# Side-chain swaps in a nanobody against Neoehrlichia CutA1

The target was the CutA1 divalent ion tolerance family protein from Neoehrlichia.

Target sequence: MKDNLVLIYTTISNNEDAYHIVNILLQEKLVICANIFHSITSMYYWENTIQNNKECVIIMKTSKYLYKKALQKIKNIHPYKIPLITTIHPDKTNNEFLHWMNSYFTQQHYSNKK

Starting nanobody, numbered sequentially along the chain: QVQLQESGGGLEQPGGSLRLSCATSGVNFARYTLGWYRQAPGKQRELVATFRFAGSTNYADFVEGRFTISRDNAKNTVYLQMNGLRPEDTAVYYCHAQQKVYSGGGSLDYWGQGTQVTVSS

Predicted starting complex, target first:
């Protein structure tokens, strides 16, 4: 299967919340792995002033066959009222990773369909 | 619309117990950080306990293991079990819920009207 990797990008308040989201997605076999970037600075307008705050960025890795389910799950559990949850569709990914990911999801979801 | 209503306050003796309840409506309770704050006359409102949406709890140092926050998602209710009450615990206790608005920032804070806890001999 060629290049079926989809990345899911979201931001969240802190490490605990990030771990919570990622643990749920991993336990449900909706993503294969995730990267959590701690203590990033977010800048935004709020109440007519420019403010900043610390957040985490989460990048989750899944397949083109599962990403819609993963998006819906993240949307259902994300603590923000208006969260950013978006997909990034890579142009090209190395074949070794794609093969491993496709085998992982085939085995996990085939086994979980009991 | 998020609404918070506290109950369970009252008069108690030192060493006694009270259970505060906060009924919530209007939202998915599990997506909020919930908490109890208290305010004695002439003092600033201070944190007592929180229950984060992710499930962890945090307590102010003065609680010293005497209070326990919990929640019942099916009933949209958060509780504060208060044991070993002391006169210093006399205050109005407020239920609090917080949700971040969007990625990067902004918060909505919701407060109940408060319930009086009075501890005397």
């Amino acid at each position: 299967m060629k290049d079926n990797l989809v990345l899911i990008y979201t931001t969240i308040s802190n490490n605990e919340d990030a771990y919570h989201i990622v643990n749920i997605l991993l336990q449900e076999k909706l993503v294969i792995c995730a990267n959590i970037f701690h203590s990033i600075t977010s800048m935004y307008y709020w109440e007519n002033t420019i403010q900043n705050n610390k957040e985490c960025v989460i990048i989750m890795k899944t397949s083109k066959y599962l990403y819609k389910k993963a998006l819906q799950k993240i949307k259902n559990i994300h603590p923000y009222k208006i969260p950013l949850i978006t997909t990034i569709h890579p142009d090209k990914t190395n074949n070794e990773f794609l093969h491993w990911m496709n085998s992982y999801f085939t085995q996990q979801h085939y086994s979980n369909k009991k | 619309q998020v609404q918070l209503q506290e109950s369970g306050g009252g008069l108690e003796q030192p060493g006694g117990s009270l259970r505060l309840s906060c009924a919530t409506s209007g939202v998915n309770f599990a997506r909020y950080t919930l908490g109890w704050y208290r305010q004695a006359p002439g003092k600033q409102r201070e944190l007592v306990a929180t229950f984060r949406f992710a499930g962890s709890t945090n307590y102010a140092d003065f609680v010293e293991g005497r209070f326990t926050i919990s929640r019942d998602n099916a009933k949209n209710t958060v509780y504060l079990q208060m044991n070993g009450l002391r006169p210093e615990d006399t205050a109005v206790y407020y239920c609090h819920a917080q949700q971040k608005v969007y990625s990067g920032g902004g918060s909505l804070d919701y407060w109940g009207q408060g319930t009086q806890v009075t501890v005397s001999s």

All structures and binding outcomes here were computed by a model, and none was measured.

## Design 1: phenylalanine 53 to asparagine, glycine 106 to leucine, serine 107 to proline

In the binder's CDR2, Phe53 rested against target Asp17, His20 and Pro79. In CDR3, Gly106 grazed target Tyr44 and Trp46, and Ser107 only Trp46. Predicted affinity was lower than for the starting nanobody. No reliable pose emerged, so losing the aromatic ring was only one possible cause.

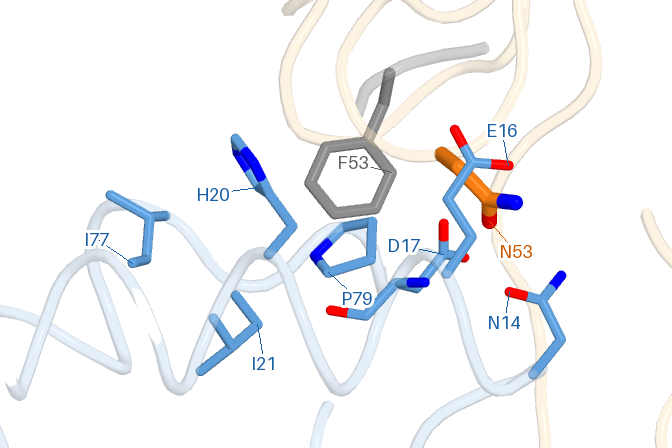
Phenylalanine 53 to asparagine, overlaid on the earlier pose, with the old side chain gray, the new one orange and target residues including Asp17, His20 and Pro79 blue. Here and below, any dashes link polar atoms that lie close in one sampled model; the description keeps to bonds found in a majority of the models.

## Design 2: arginine 31 to lysine, phenylalanine 53 to isoleucine, serine 107 to threonine

Arg31 in CDR1 hydrogen-bonded to the target's His78 backbone, while binder Phe53 covered target Asp17, His20 and Pro79, and Ser107 brushed Trp46. Predicted binding was essentially unchanged, and the starting nanobody remained the incumbent.

Lys31 met target Pro79, Ile53 kept Asp17 and Pro79, and Thr107 stayed peripheral. Binder Arg52 lost its salt bridge to Asp17, and Val101 its contact with Trp46. Another hydrophobic side chain apparently could stand in for the ring.

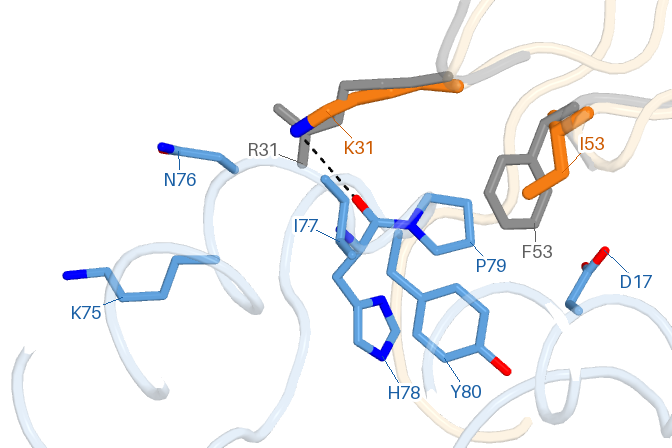
Arginine 31 to lysine and phenylalanine 53 to isoleucine, beside target Asp17, His78 and Pro79.

## Design 3: phenylalanine 53 to serine, glycine 105 to methionine, glycine 106 to phenylalanine

Binder Phe53 sat on the target patch around His20, and both CDR3 glycines skimmed target Tyr44. This design was predicted to bind more weakly than the incumbent. Its placement was uncertain, but as in design 1, it combined a small polar residue at 53 with bulk at 106, and either might have hurt.

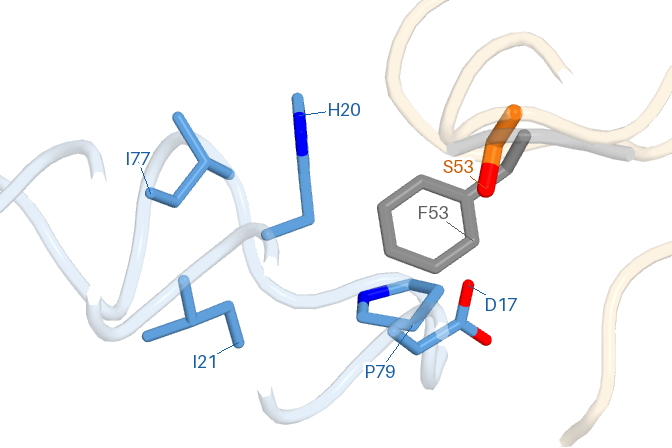
Phenylalanine 53 to serine, near target Asp17, His20 and Pro79.

## Design 4: glycine 55 to alanine, serine 56 to threonine, serine 103 to arginine

In CDR2, Gly55 lay near target Glu16, which Ser56 hydrogen-bonded through both backbone and side chain. Ser103 in CDR3 bonded to target Thr11. Predicted affinity decreased. The model could not place the binder with confidence, though the added methyl groups may have crowded the loop facing Glu16.

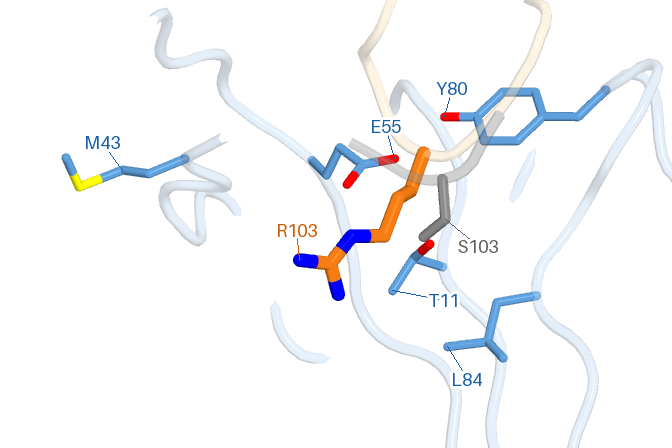
Serine 103 to arginine, near target Thr11, Glu55 and Tyr80.

## Design 5: glutamine 99 to lysine, valine 101 to aspartate, glycine 105 to leucine

In CDR3, Gln99 bonded to the target's Pro79 backbone and leaned on Tyr80 and Lys81. Val101 touched target Trp46 and paired backbones with Lys81 and Ile82, while Gly105 grazed Tyr44. The swaps were expected to reduce affinity. No dependable pose was available, but lysine beside the target's Lys81, or a carboxylate in hydrophobic surroundings, could have been costly.

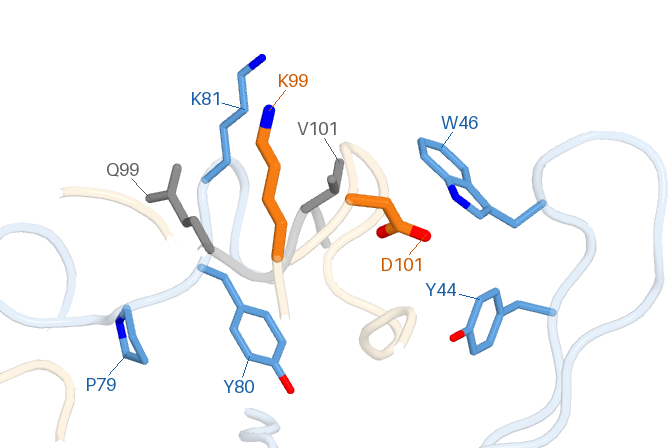
Valine 101 to aspartate and glutamine 99 to lysine, with target Trp46, Tyr80 and Lys81.

## Design 6: valine 101 to isoleucine, serine 103 to lysine, leucine 108 to aspartate

Binder Val101 ran along target Lys81 and Ile82, Ser103 bonded to Thr11, and Leu108, also in CDR3, scarcely reached Lys81. Predicted affinity increased, and this design became the incumbent.

Ile101 kept the backbone pairing and packed against target Ile82 instead of Trp46. Lys103 lay against target Tyr44 and Glu55, and Asp108 formed a salt bridge with Lys81. Nearby contacts shifted too: binder Lys100 gained a bond to Ser13, while Tyr102 lost one to the Tyr45 backbone. Better charge matching probably helped, though no swap was tested alone.

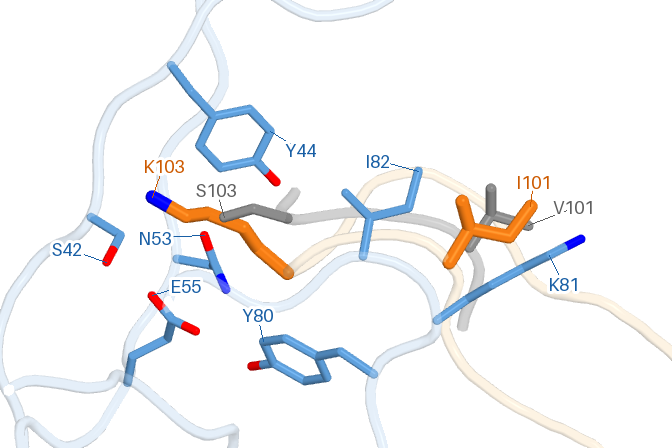
Serine 103 to lysine and valine 101 to isoleucine, with the old binder overlaid on the new pose, near target Tyr44, Glu55 and Ile82.

## Design 7: serine 56 to proline, glycine 104 to asparagine, glycine 105 to lysine

Binder Ser56 held target Glu16, the Gly104 backbone bonded to target Tyr44, and Gly105 brushed Tyr44 and Trp46. Predicted affinity was much lower than the new incumbent's, and the pose was unresolved. Proline has neither a hydroxyl nor a backbone NH, so it plausibly removed the bonds to Glu16.

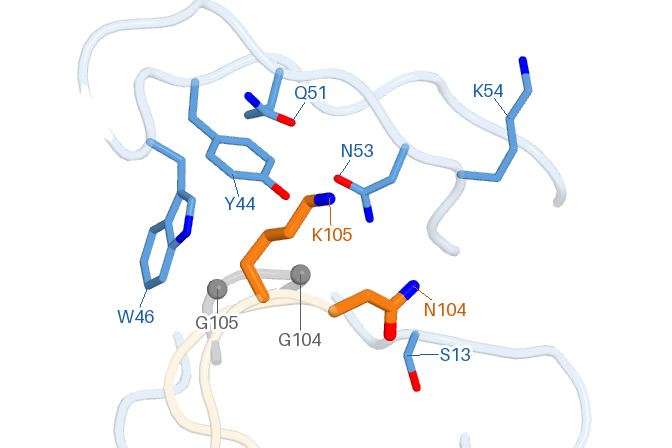
Glycine 105 to lysine and glycine 104 to asparagine, near target Tyr44, Trp46 and Asn53.

## Design 8: alanine 30 to asparagine, lysine 100 to glutamine, tyrosine 102 to arginine

Ala30 in CDR1 had no lasting target contact. In CDR3, Lys100 engaged target Ser13, Tyr80 and the Lys81 backbone, and Tyr102 rested on Tyr44 and Trp46. Predicted binding was about the same, so the incumbent stayed.

Gln100 reproduced the lysine's contacts, suggesting that the charge was dispensable. Asn30 only skimmed target Asn76 and Ile77, and Arg102 lay loosely near Trp46, Tyr80 and Ile82.

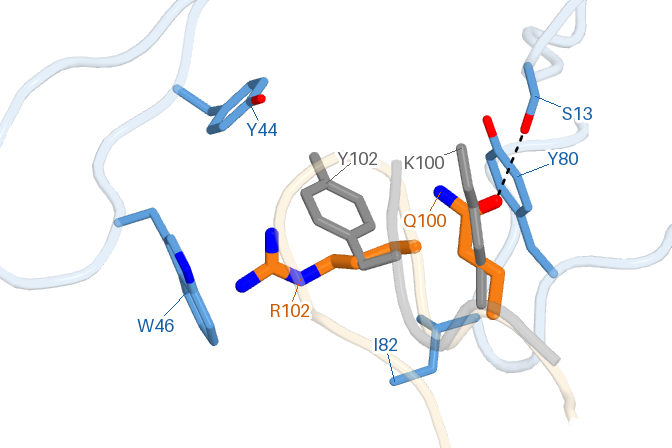
Lysine 100 to glutamine and tyrosine 102 to arginine, with target Ser13, Trp46 and Tyr80.

## Design 9: lysine 100 to tyrosine, isoleucine 101 to tryptophan, glycine 105 to aspartate

Binder Lys100 and Ile101 paired with the target backbone at Lys81 and Ile82, and Gly105 bordered Tyr44 and Trp46. Predicted binding was sharply reduced. Two large rings may have disrupted the pairing, or aspartate may have suited the aromatic patch poorly, but there was no trustworthy pose to check.

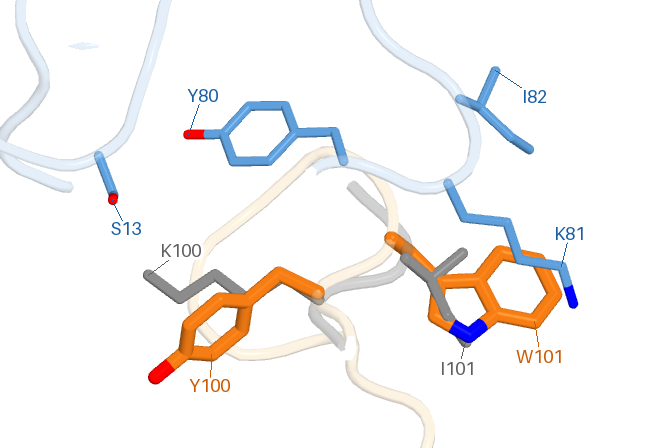
Isoleucine 101 to tryptophan and lysine 100 to tyrosine, beside target Tyr80, Lys81 and Ile82.

## Design 10: phenylalanine 53 to tryptophan, alanine 54 to threonine, tyrosine 102 to arginine

Binder Phe53 covered target Asp17, His20, Ile21 and Pro79, its neighbor Ala54 touched Glu16 and His20, and Tyr102 lay on Tyr44 and Trp46. The design was predicted to bind more weakly.

Trp53 additionally reached target Ile12, but Thr54 kept only His20, Arg102 made just glancing contacts, and Lys100 lost its bond to Ser13. The larger ring apparently did not offset these losses.

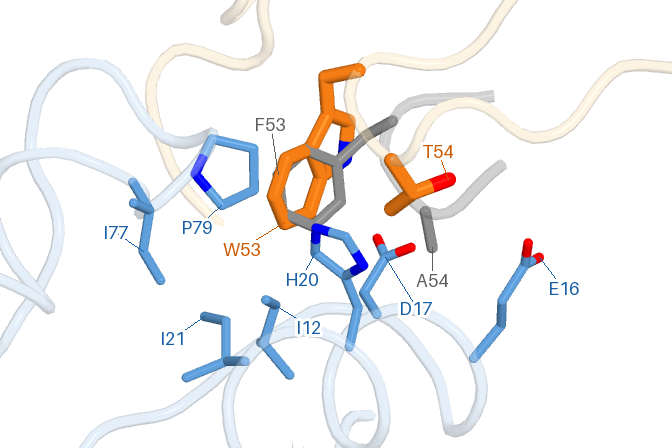
Phenylalanine 53 to tryptophan and alanine 54 to threonine, with target Ile12, Glu16 and His20.

## Design 11: serine 56 to asparagine, isoleucine 101 to leucine, glycine 105 to isoleucine

Binder Ser56 bonded to target Glu16, Ile101 packed against Ile82, and Gly105 grazed Tyr44 and Trp46. Predicted affinity decreased greatly, with no settled pose. Possible causes included losing the serine hydroxyl or the beta branching at 101, which favors an extended backbone.

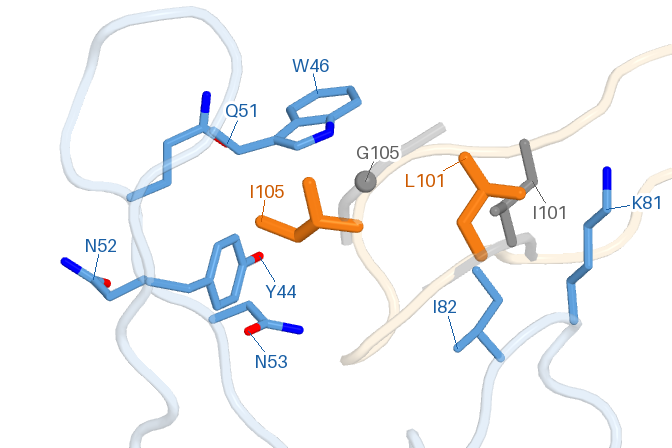
Isoleucine 101 to leucine and glycine 105 to isoleucine, near target Tyr44, Trp46 and Ile82.

## Design 12: alanine 54 to asparagine, tyrosine 102 to arginine, glycine 105 to isoleucine

Binder Ala54 touched target Glu16 and His20, while Tyr102 covered Tyr44 and Trp46, which Gly105 hardly reached. Together the swaps were expected to enhance affinity, and all three entered the incumbent.

Asn54 hydrogen-bonded to target Glu16. Ile105 took over Tyr44 and Trp46, while Arg102 settled against Tyr80 and Ile82 and bonded to the latter's backbone. Binder Lys103 gained bonds to the target backbone at Ser13 and Lys54, as Lys100 let go of Ser13 and Tyr80.

Arg102 had brought no net gain in designs 8 and 10, so it may have needed Ile105 to fill the patch that tyrosine vacated. The result also suggested that Ile105 alone did not explain design 11.

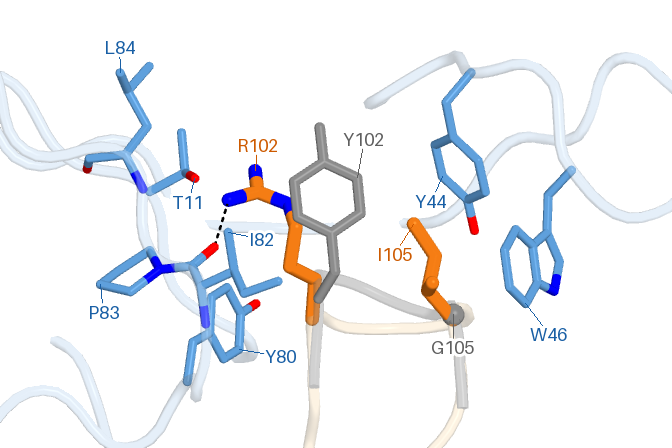
Tyrosine 102 to arginine and glycine 105 to isoleucine, with target Tyr44, Trp46, Tyr80 and Ile82.

## Design 13: glycine 104 to aspartate, isoleucine 105 to valine

Binder Gly104 lightly touched target Tyr44, Trp46, Gln51 and Asn53, and Ile105 pressed on both rings. Against the new incumbent, predicted binding was reduced. Asp104 gained a hydrogen bond to target Asn53, but Val105 held only Trp46. Lost packing, or the lost flexibility of glycine, probably outweighed the new bond.

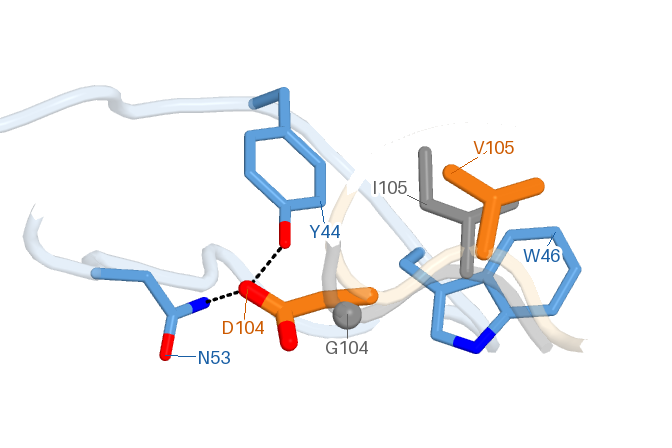
Glycine 104 to aspartate and isoleucine 105 to valine, beside target Tyr44, Trp46 and Asn53.

## Design 14: alanine 30 to leucine, lysine 100 to aspartate, lysine 103 to tyrosine

Binder Ala30 skimmed target Asn76 and Ile77, Lys100 paired backbones with Lys81, and Lys103 engaged target Ser13, Lys54 and Glu55. Predicted affinity was far lower.

Leu30 reached target Ile77, Asp100 added Tyr80, and Tyr103 met Tyr44 and bonded to Glu55. However, the bonds from Lys103 to the target backbone disappeared, and Ile101 lost both its pairing and its packing. Those anchors likely mattered more than the additions.

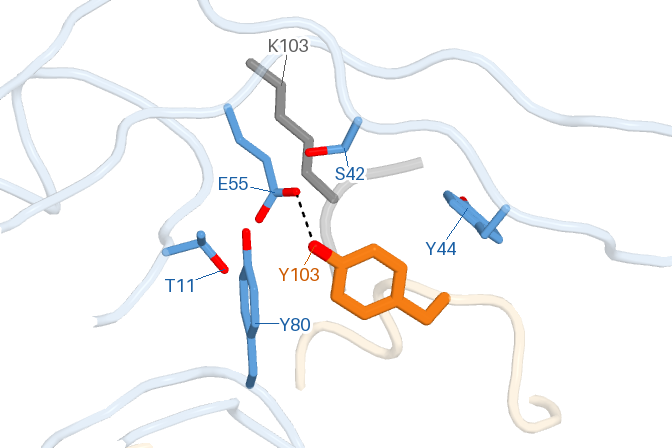
Lysine 103 to tyrosine, with the old binder overlaid on the new pose, near target Tyr44 and Glu55.

## Design 15: arginine 31 to lysine, lysine 103 to serine

Both binder residues bonded to the target backbone, Arg31 at His78 and Tyr80, and Lys103 at Ser13 and Lys54. This design was predicted to bind much more weakly.

Lys31 bonded to the backbone of target Lys75 and His78. Ser103 bonded to target Asn53 in place of the lysine's partners, and Arg102 lost its hold on Ile82. Since Lys31 had been tolerated in design 2, shortening residue 103 seemed the likelier cause, although the surrounding sequences differed.

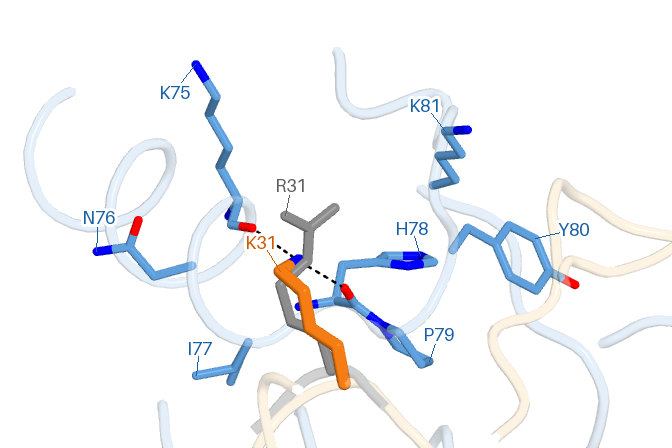
Arginine 31 to lysine, near target Lys75, His78 and Tyr80.

## Design 16: alanine 30 to asparagine, threonine 33 to aspartate

In CDR1, Ala30 brushed target Asn76 and Ile77, and Thr33 had no persistent partner on the target. Predicted binding was improved, making this the incumbent.

Asn30 packed against target Ile77, while binder Arg31 and Gln99 gained packing on His78 and Tyr80, respectively. Asp33 made no stable target contact, so any contribution from it went unexplained. The pair may have seated the loop more snugly.

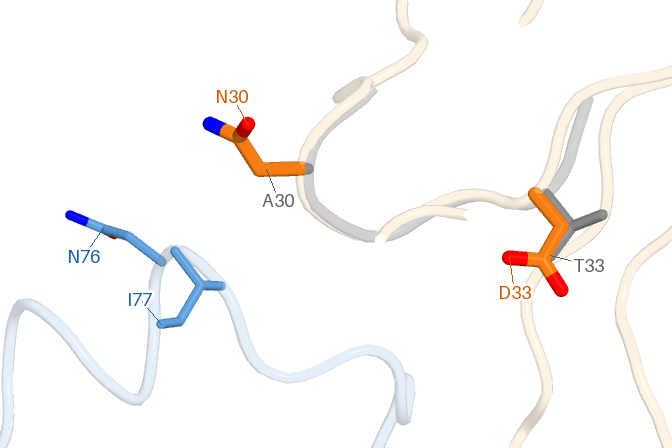
Alanine 30 to asparagine and threonine 33 to aspartate, with target Asn76 and Ile77.

## The final design and what the target favored

Design 16 was the best overall, with far higher predicted affinity than the start. It carried the swaps from designs 6, 12 and 16.

Final sequence: QVQLQESGGGLEQPGGSLRLSCATSGVNFNRYDLGWYRQAPGKQRELVATFRFNGSTNYADFVEGRFTISRDNAKNTVYLQMNGLRPEDTAVYYCHAQQKIRKGIGSDDYWGQGTQVTVSS

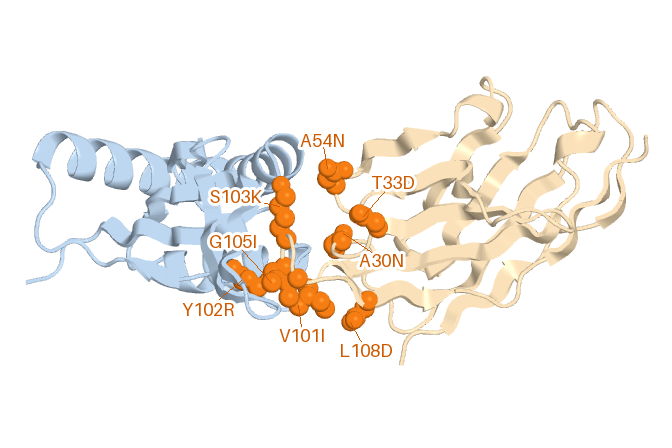
The whole final complex, with the target pale blue, the binder pale orange and side chains that differ from the start as orange spheres.

The predictions favored a CDR3 whose residues 100 and 101 paired with the target backbone at Lys81 and Ile82, with a beta-branched hydrophobic residue at 101. Around that anchor they favored lysine at 103 reaching target Ser13, Lys54 and Glu55, and aspartate at 108 opposite Lys81. Arginine at 102 did best alongside isoleucine at 105, which covered target Tyr44 and Trp46.

In CDR2, the favored pattern was a hydrophobic residue at 53 against target Pro79, with Arg52, Asn54 and Ser56 as polar partners for the acidic patch at Glu16 and Asp17. In CDR1, it was Arg31 bonded to the target backbone, with Asn30 and Asp33 introduced together.

The predictions disfavored designs that put small polar residues at binder position 53, replaced Ser56 or Gly104, enlarged Gly106, or placed aspartate, leucine or tryptophan at 101. Giving up Lys103 or trimming Ile105 also accompanied lower predicted affinity. Because every design combined swaps, each of these single-position preferences remained an inference.